# A minibinder against an Acinetobacter HigB family toxin

The starting design was a 76-residue helical minibinder, set with its first and third helices against a type II toxin-antitoxin system HigB family toxin from Acinetobacter. All structures and binding effects described here were predicted by computation, not measured.

Target sequence: MRLIGQGKLLTLKMVNSEIQSWLCSWVAEVKHAKWKSAEQVLEQYPLSAKEVSKGVFEFHIRDHTFSILLNINFTQSIAIIAEIKVRDHD

Starting binder sequence: SMVMHNLGFARLLIKELQDFLAASGKDHPSVKRKLREAMREFERVKNARIPAAEKARLLGQISVALADIVDEFEAQ

Structure prediction before any mutation:
């Protein structure tokens, strides 16, 4: 898919090498993905992704307190990193 | 509907480009011009009295054009 908004990941990549490695792999996987439906996204990421609204997916990075919101237009094969969510306190 | 989804997606791309331009310390006259043209086309299609399938298709094309403008911005 065409991936837009990768610049939002810069700060997150600086946290530690494990997060950086996961993000680099995830970015490559999204860029090479040919998802035609939400089901295909969730089949590829059964443990880390959920659809939070139509065409919007939240990706959790293991046991970390942050997640990535990815908005997908399946018809045009375009994905936008809309937000990095941080869950403080808990 | 496909029209509603494609409207929201194109609006998101427009917003992202506006945010990119606002945060940039560089002048991007070609990007700014192309964004204005895409925004005018977006408003024309949004308000057009045309079949829903054609409206959805045109909004999809506008999203592709906006993504191309992002690529131009990122190359500068």

On helix 1, binder F9 lay across target strand residues N71, I72, N73, I78 and I80. Binder L12 and L13 also met target I80, and binder E16 formed a salt bridge with target K8. On helix 3, binder V64 rested on target Q76 and binder V70 on target I4. Target R2 made salt bridges with binder D68 and D71 and a hydrogen bond with the backbone of binder A67.

Each trial mutated the running best, initially the starting design, and was compared with it. Below, residues belong to the binder unless marked as the target's.

## Trial 1: V64T+D71E

On helix 3, V64 had packed against target Q76, and D71 had paired with target R2. Predicted affinity was higher, and the variant became the running best. T64 hydrogen-bonded to target Q76, E71 kept the salt bridge, and F20 and A67 reached target I4 and I78, respectively. A hydroxyl plausibly suited the glutamine's amide, though either mutation could have supplied the gain.

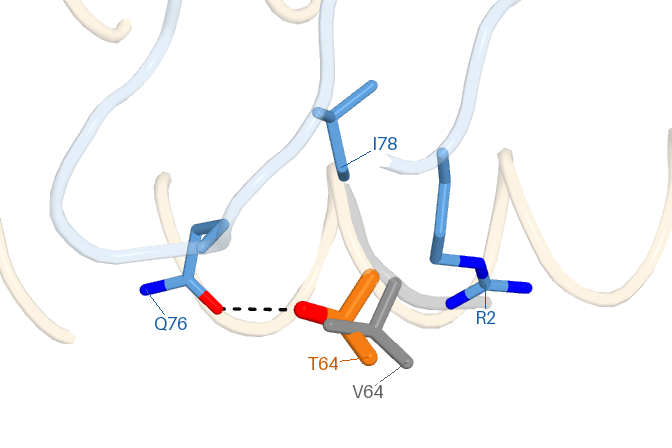
V64T beside target R2, Q76 and I78, with the old side chain gray, the new one orange and target residues blue. Each close-up shows one of several predicted models, with close polar atoms joined by dashes; the text follows the consensus of the predictions, so the two can differ.

## Trial 2: V70R

V70 had made a hydrophobic contact with target I4. With arginine there, predicted affinity was lower, and the mutation was dropped. R70 still touched target I4, but F20 no longer did. A long, charged side chain was probably a poorer partner for isoleucine.

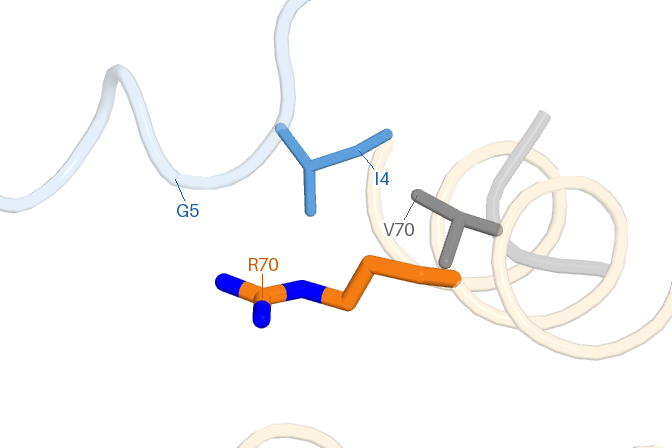
V70R with target I4 and G5.

## Trial 3: L12T+E71L

L12, on helix 1, had covered target N71 and I80, while E71 had bridged to target R2. Predicted affinity fell sharply, and neither mutation was kept. T12 reached only target I80, and L71 lay against target I4, which F20 left. Reduced packing and the missing charge pair could both have contributed.

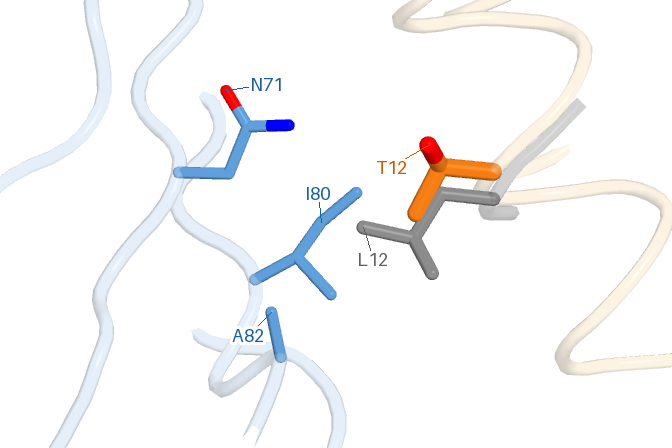
L12T with target N71, I80 and A82.

## Trial 4: H5L+L13V

On helix 1, H5 had hydrogen-bonded to the backbone of target I72, and L13 had touched target I4 and I80. This pair raised predicted affinity and joined the running best. L5 leaned on target K54, and V13 retained only target I4. E16 gained target I80, A67 gained target I4, and F20 shifted from target I4 to target K8. The wider repacking may have outweighed the lost hydrogen bond, but the mutations were not tested separately.

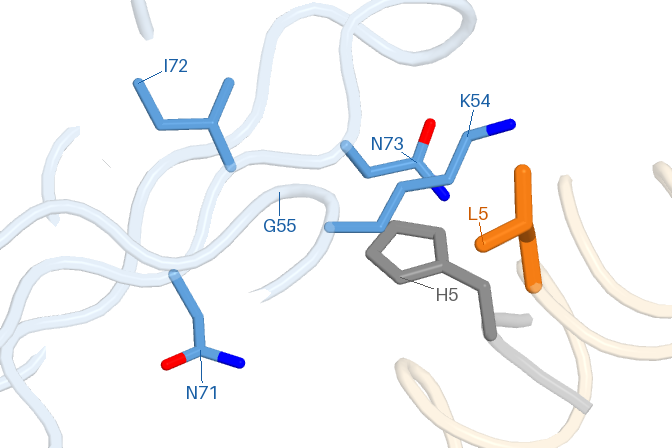
H5L with target K54, G55, N71, I72 and N73.

## Trial 5: E16K+V70R

E16 had paired with target K8 and packed on target I80, and V70 had sat against target I4. Predicted affinity was far lower, so the running best stood. The variant could not be placed reliably on the target. Lysine facing target K8 may have added repulsion to the cost already seen for V70R.

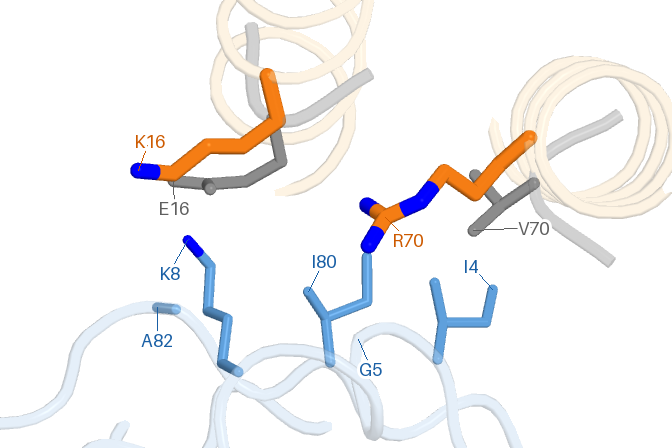
V70R and E16K with target I4, G5, K8, I80 and A82.

## Trial 6: F9A+D68G

The F9 ring had spanned target N71, I72, N73, I78 and I80, and D68 had bridged to target R2. A large drop in predicted affinity ruled the pair out. No dependable binding arrangement emerged. Both helices had lost a contacting side chain, and glycine may also have loosened helix 3.

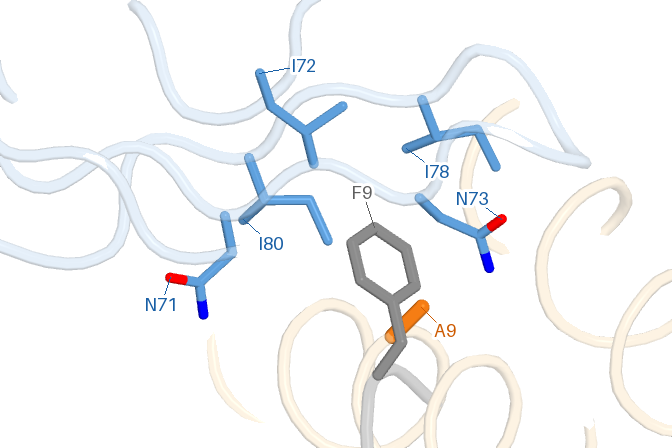
F9A with target N71, I72, N73, I78 and I80.

## Trial 7: T64Q+E71W

T64 had hydrogen-bonded to target Q76, and E71 had offered its charge to target R2. The variant was set aside, its predicted affinity much lower. Q64 rested on target I78 and W71 against target R2, while E74 gained packing and F20 left target G5 and K8. The new packing apparently did not make up for the lost interactions.

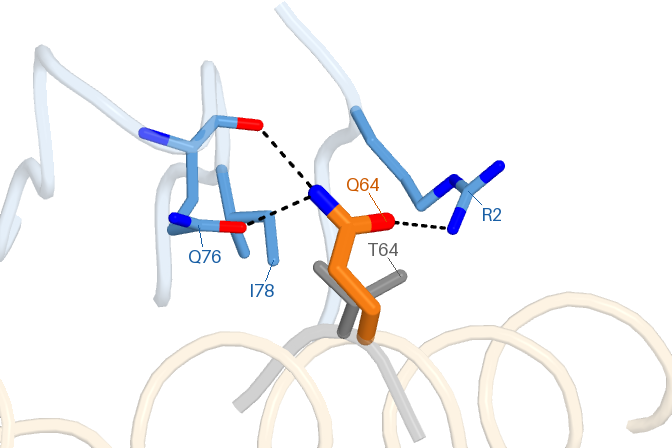
T64Q with target R2, Q76 and I78.

## Trial 8: F9Y+F20I

F9 had lain across the target's strands, and F20, further along helix 1, had touched target G5 and K8. Predicted affinity went down, and both phenylalanines stayed. Y9 hydrogen-bonded to the backbone of target I72 but lost target N71, I78 and I80. I20 made no lasting contact, and N6 lost its hydrogen bond to target N73. The added hydroxyl may have drawn the ring off the hydrophobic patch, though F20I could share the cost.

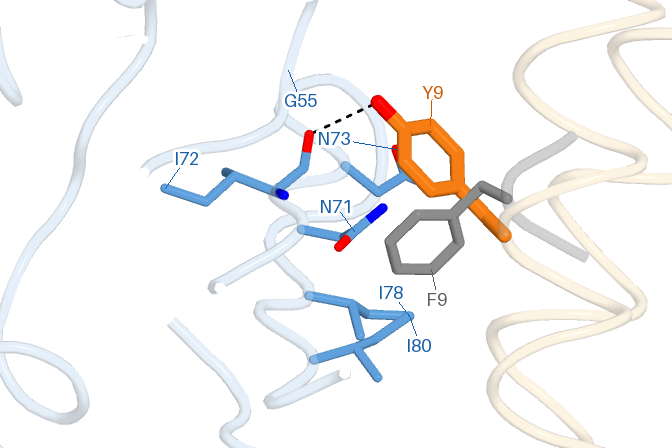
F9Y with target G55, N71, I72, N73, I78 and I80.

## Trial 9: T64N+E71D

T64 and E71 had engaged target Q76 and R2, respectively. Their replacement left predicted affinity far lower and was not carried forward. Both interactions survived, and N64 added a backbone hydrogen bond to target R2. However, A67 lost target I4, E74 lost its hydrogen bond to target G5, and F20 moved from target K8 to target I4. The local contacts did not explain so large a drop.

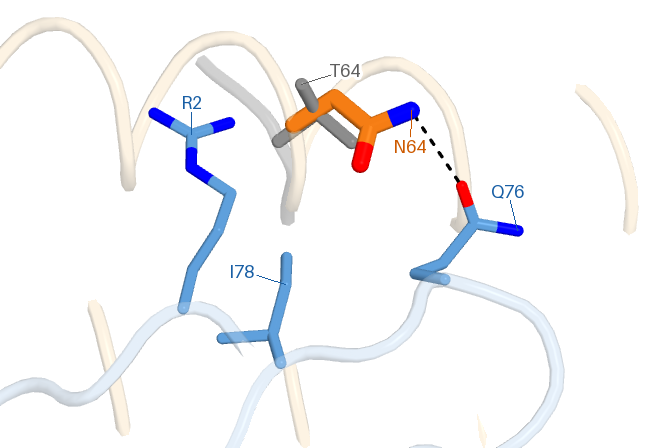
T64N with target R2, Q76 and I78.

## Trial 10: F20L+D68R

F20 had rested on target G5 and K8, and D68 had paired with target R2. Predicted affinity was about the same, and the running best was retained. L20 had no stable contact, and R68 put a positive charge near target R2. The contacts did not account for this tolerance, which suggested that neither original residue was indispensable.

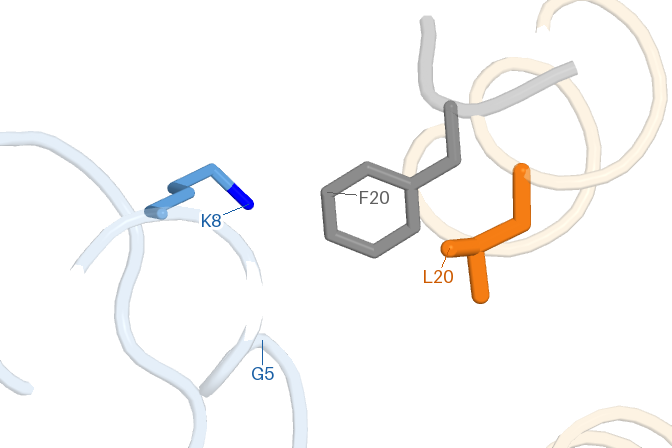
F20L with target G5 and K8.

## Trial 11: S63I

S63, on helix 3, had only grazed target I78. Isoleucine gave higher predicted affinity and entered the running best. I63 packed against target Q76, with no other contact changes. The larger, nonpolar side chain probably covered loop surface that serine could not reach.

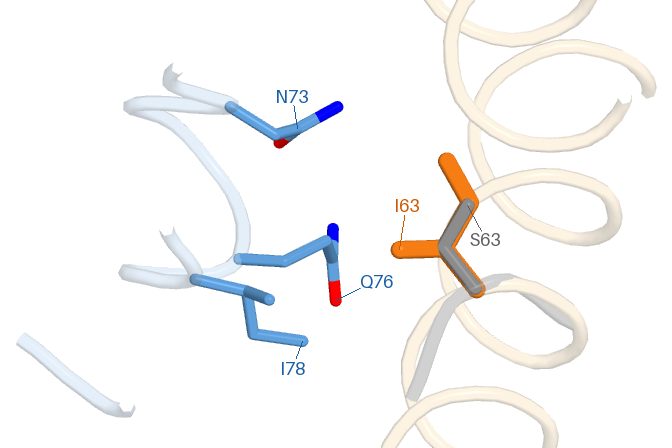
S63I with target N73, Q76 and I78.

## Trial 12: T64W+V70Y

T64 had hydrogen-bonded to target Q76, and V70 had met target I4. Predicted affinity dropped steeply, and the pair was discarded. W64 kept a hydrogen bond and spread over target R2, Q76 and I78, while Y70 covered target I4 and G5. A67 lost target I78, and F20 lost target G5. Despite their broader contacts, the rings may have been too bulky for helix 3 to sit well.

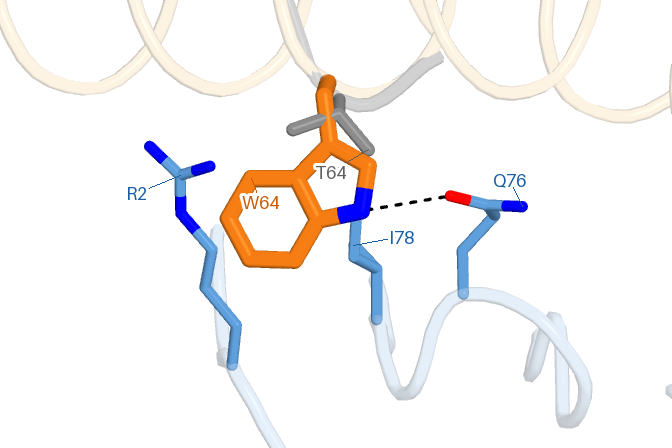
T64W with target R2, Q76 and I78.

## Trial 13: V13A+D68E

V13 had packed on target I4, and D68 had bridged to target R2. Predicted affinity was much lower, leaving the running best unchanged. E68 preserved the bridge, but A13 merely brushed target I80, which E16 no longer touched. Since position 68 had tolerated arginine alongside F20L, lost hydrophobic packing at 13 seemed the likelier cause.

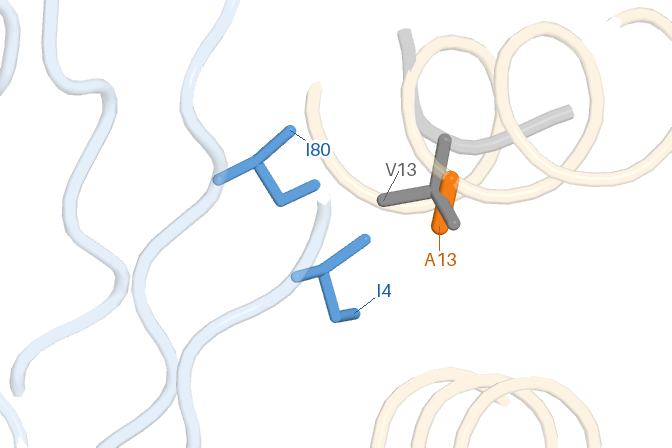
V13A with target I4 and I80.

## Trial 14: D68Q+E74W

D68 had paired with target R2, and E74, near the end of helix 3, had hydrogen-bonded to the backbone of target G5 and Q6. The pair lowered predicted affinity greatly and was rejected. Q68 hardly reached target R2, W74 found no consistent partner, and L12 and F20 lost target A82 and G5, respectively. Removing two acidic contacts at once may have been too costly.

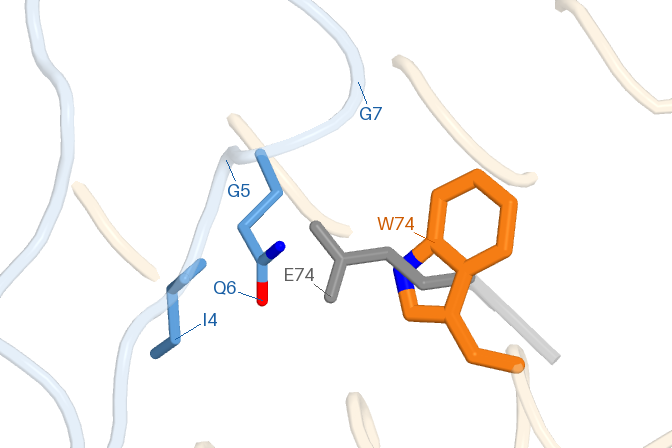
E74W with target I4, G5, Q6 and G7.

## Trial 15: E16R+E74A

E16 had engaged target K8 and I80, and E74 the backbone of target G5 and Q6. Predicted affinity came out far lower, so both glutamates remained. R16 packed on target K8, I80 and A82 and hydrogen-bonded to the backbone of target I81 and A82. A74 made no regular contact, and V13 lost target I4. Repulsion between R16 and target K8 was a plausible cause, though E74A may have contributed.

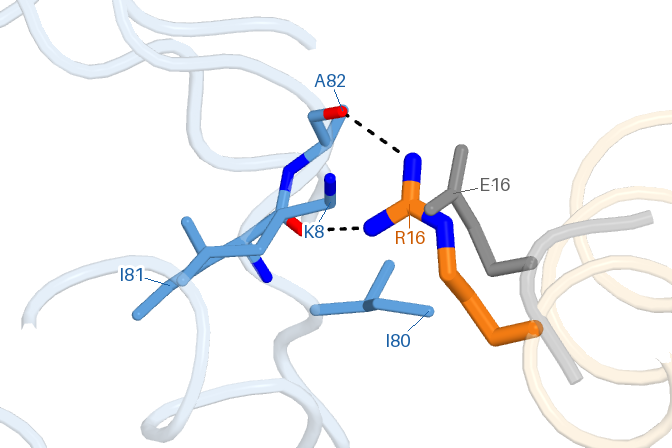
E16R with target K8, I80, I81 and A82.

## Trial 16: E71D+E74N

E71 had bridged to target R2, and E74 had bonded to the backbone of target G5 and Q6. Predicted affinity was essentially unchanged, and the variant was not adopted. D71 kept the bridge, N74 held no persistent contact, and F9 gained target A79. The E74 hydrogen bonds therefore looked dispensable here. Tolerance of E71D also pointed toward T64N in trial 9, although the surrounding sequence differed.

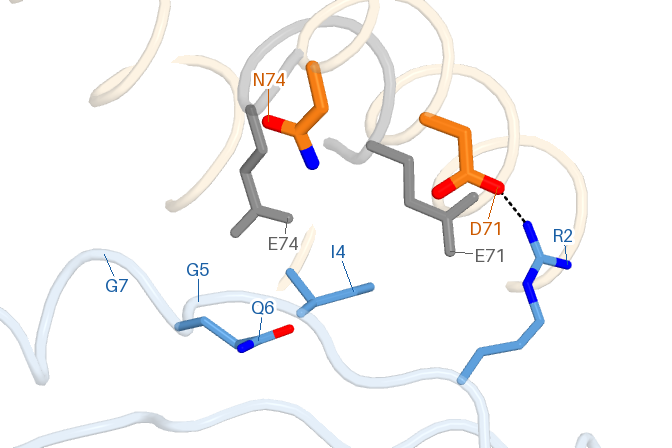
E74N and E71D with target R2, I4, G5, Q6 and G7.

## Trial 17: F9D+G60F

F9 had covered the target's strand patch, while G60, on helix 3, had scarcely touched target Q76. Predicted affinity fell a long way, and neither mutation was retained. The complex had no trustworthy predicted arrangement. Aspartate likely suited the isoleucine-rich patch poorly, and F60 may have crowded the target's loop.

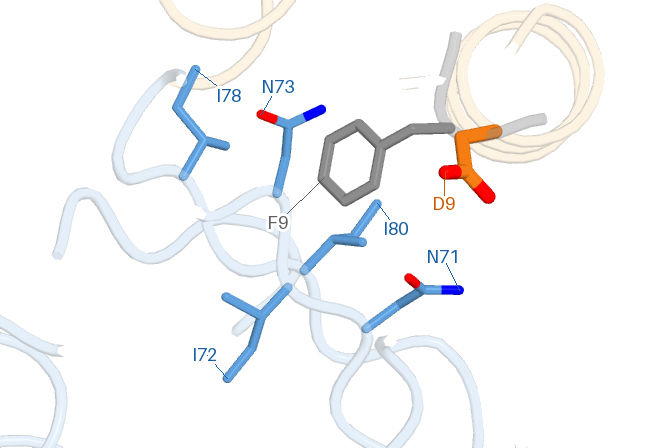
F9D, with the variant laid onto the earlier design's pose, beside target N71, I72, N73, I78 and I80.

## Trial 18: F9A

F9, with its contacts to target N71, I72, N73, I78 and I80, was mutated alone. Predicted affinity was far lower, and phenylalanine stayed. A9 only skimmed target N71 and I80, while E16, F20 and I63 lost packing on target I80, G5 and Q76, respectively. The ring appeared both to fill the patch and to help seat the two helices.

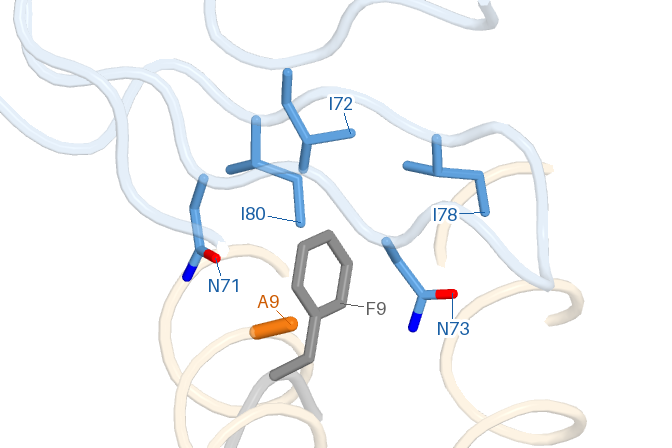
F9A with target N71, I72, N73, I78 and I80.

## The final design

The best design overall came from trial 11 and carried H5L+L13V+S63I+V64T+D71E. Its predicted affinity was far higher than the starting design's, and its interface was modelled with confidence.

Final binder sequence: SMVMLNLGFARLVIKELQDFLAASGKDHPSVKRKLREAMREFERVKNARIPAAEKARLLGQIITALADIVEEFEAQ

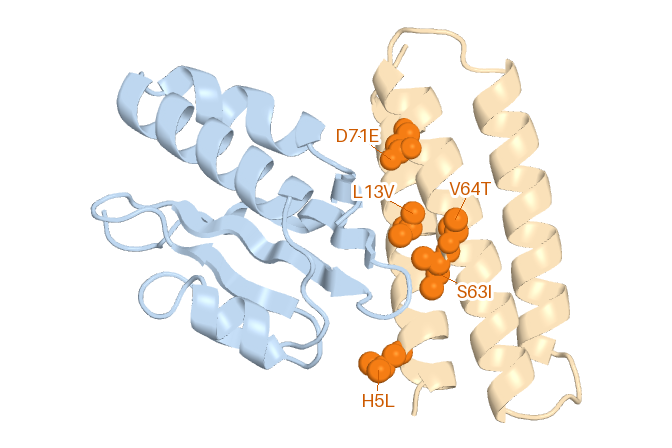
The whole final complex, with the target pale blue, the binder pale orange and side chains that differ from the start as orange spheres.

## What the target wants from a binder

The predictions favored phenylalanine at binder position 9, over the strand patch around target I78 and I80. Every variant replacing it fared worse, and alanine alone caused a large loss. Nearby, they favored nonpolar side chains: L12 against target N71, I80 and A82, V13 and V70 against target I4, and L5 against target K54. Of these, only position 70 was tested alone.

At target Q76, the predictions favored isoleucine at 63, the only gain traced to a single mutation, beside a compact, hydrogen-bonding threonine at 64. They also favored acids at 16, facing target K8, and at 71, facing target R2, though that evidence came from paired mutations. Positions 20, 68 and 74 each tolerated a substitution in one pairing and seemed less strictly required.

The predictions disfavored positive charge at 16 or 70, shrinking the side chains at 9, 12 or 13, and bulky rings along helix 3, even where those rings added contacts.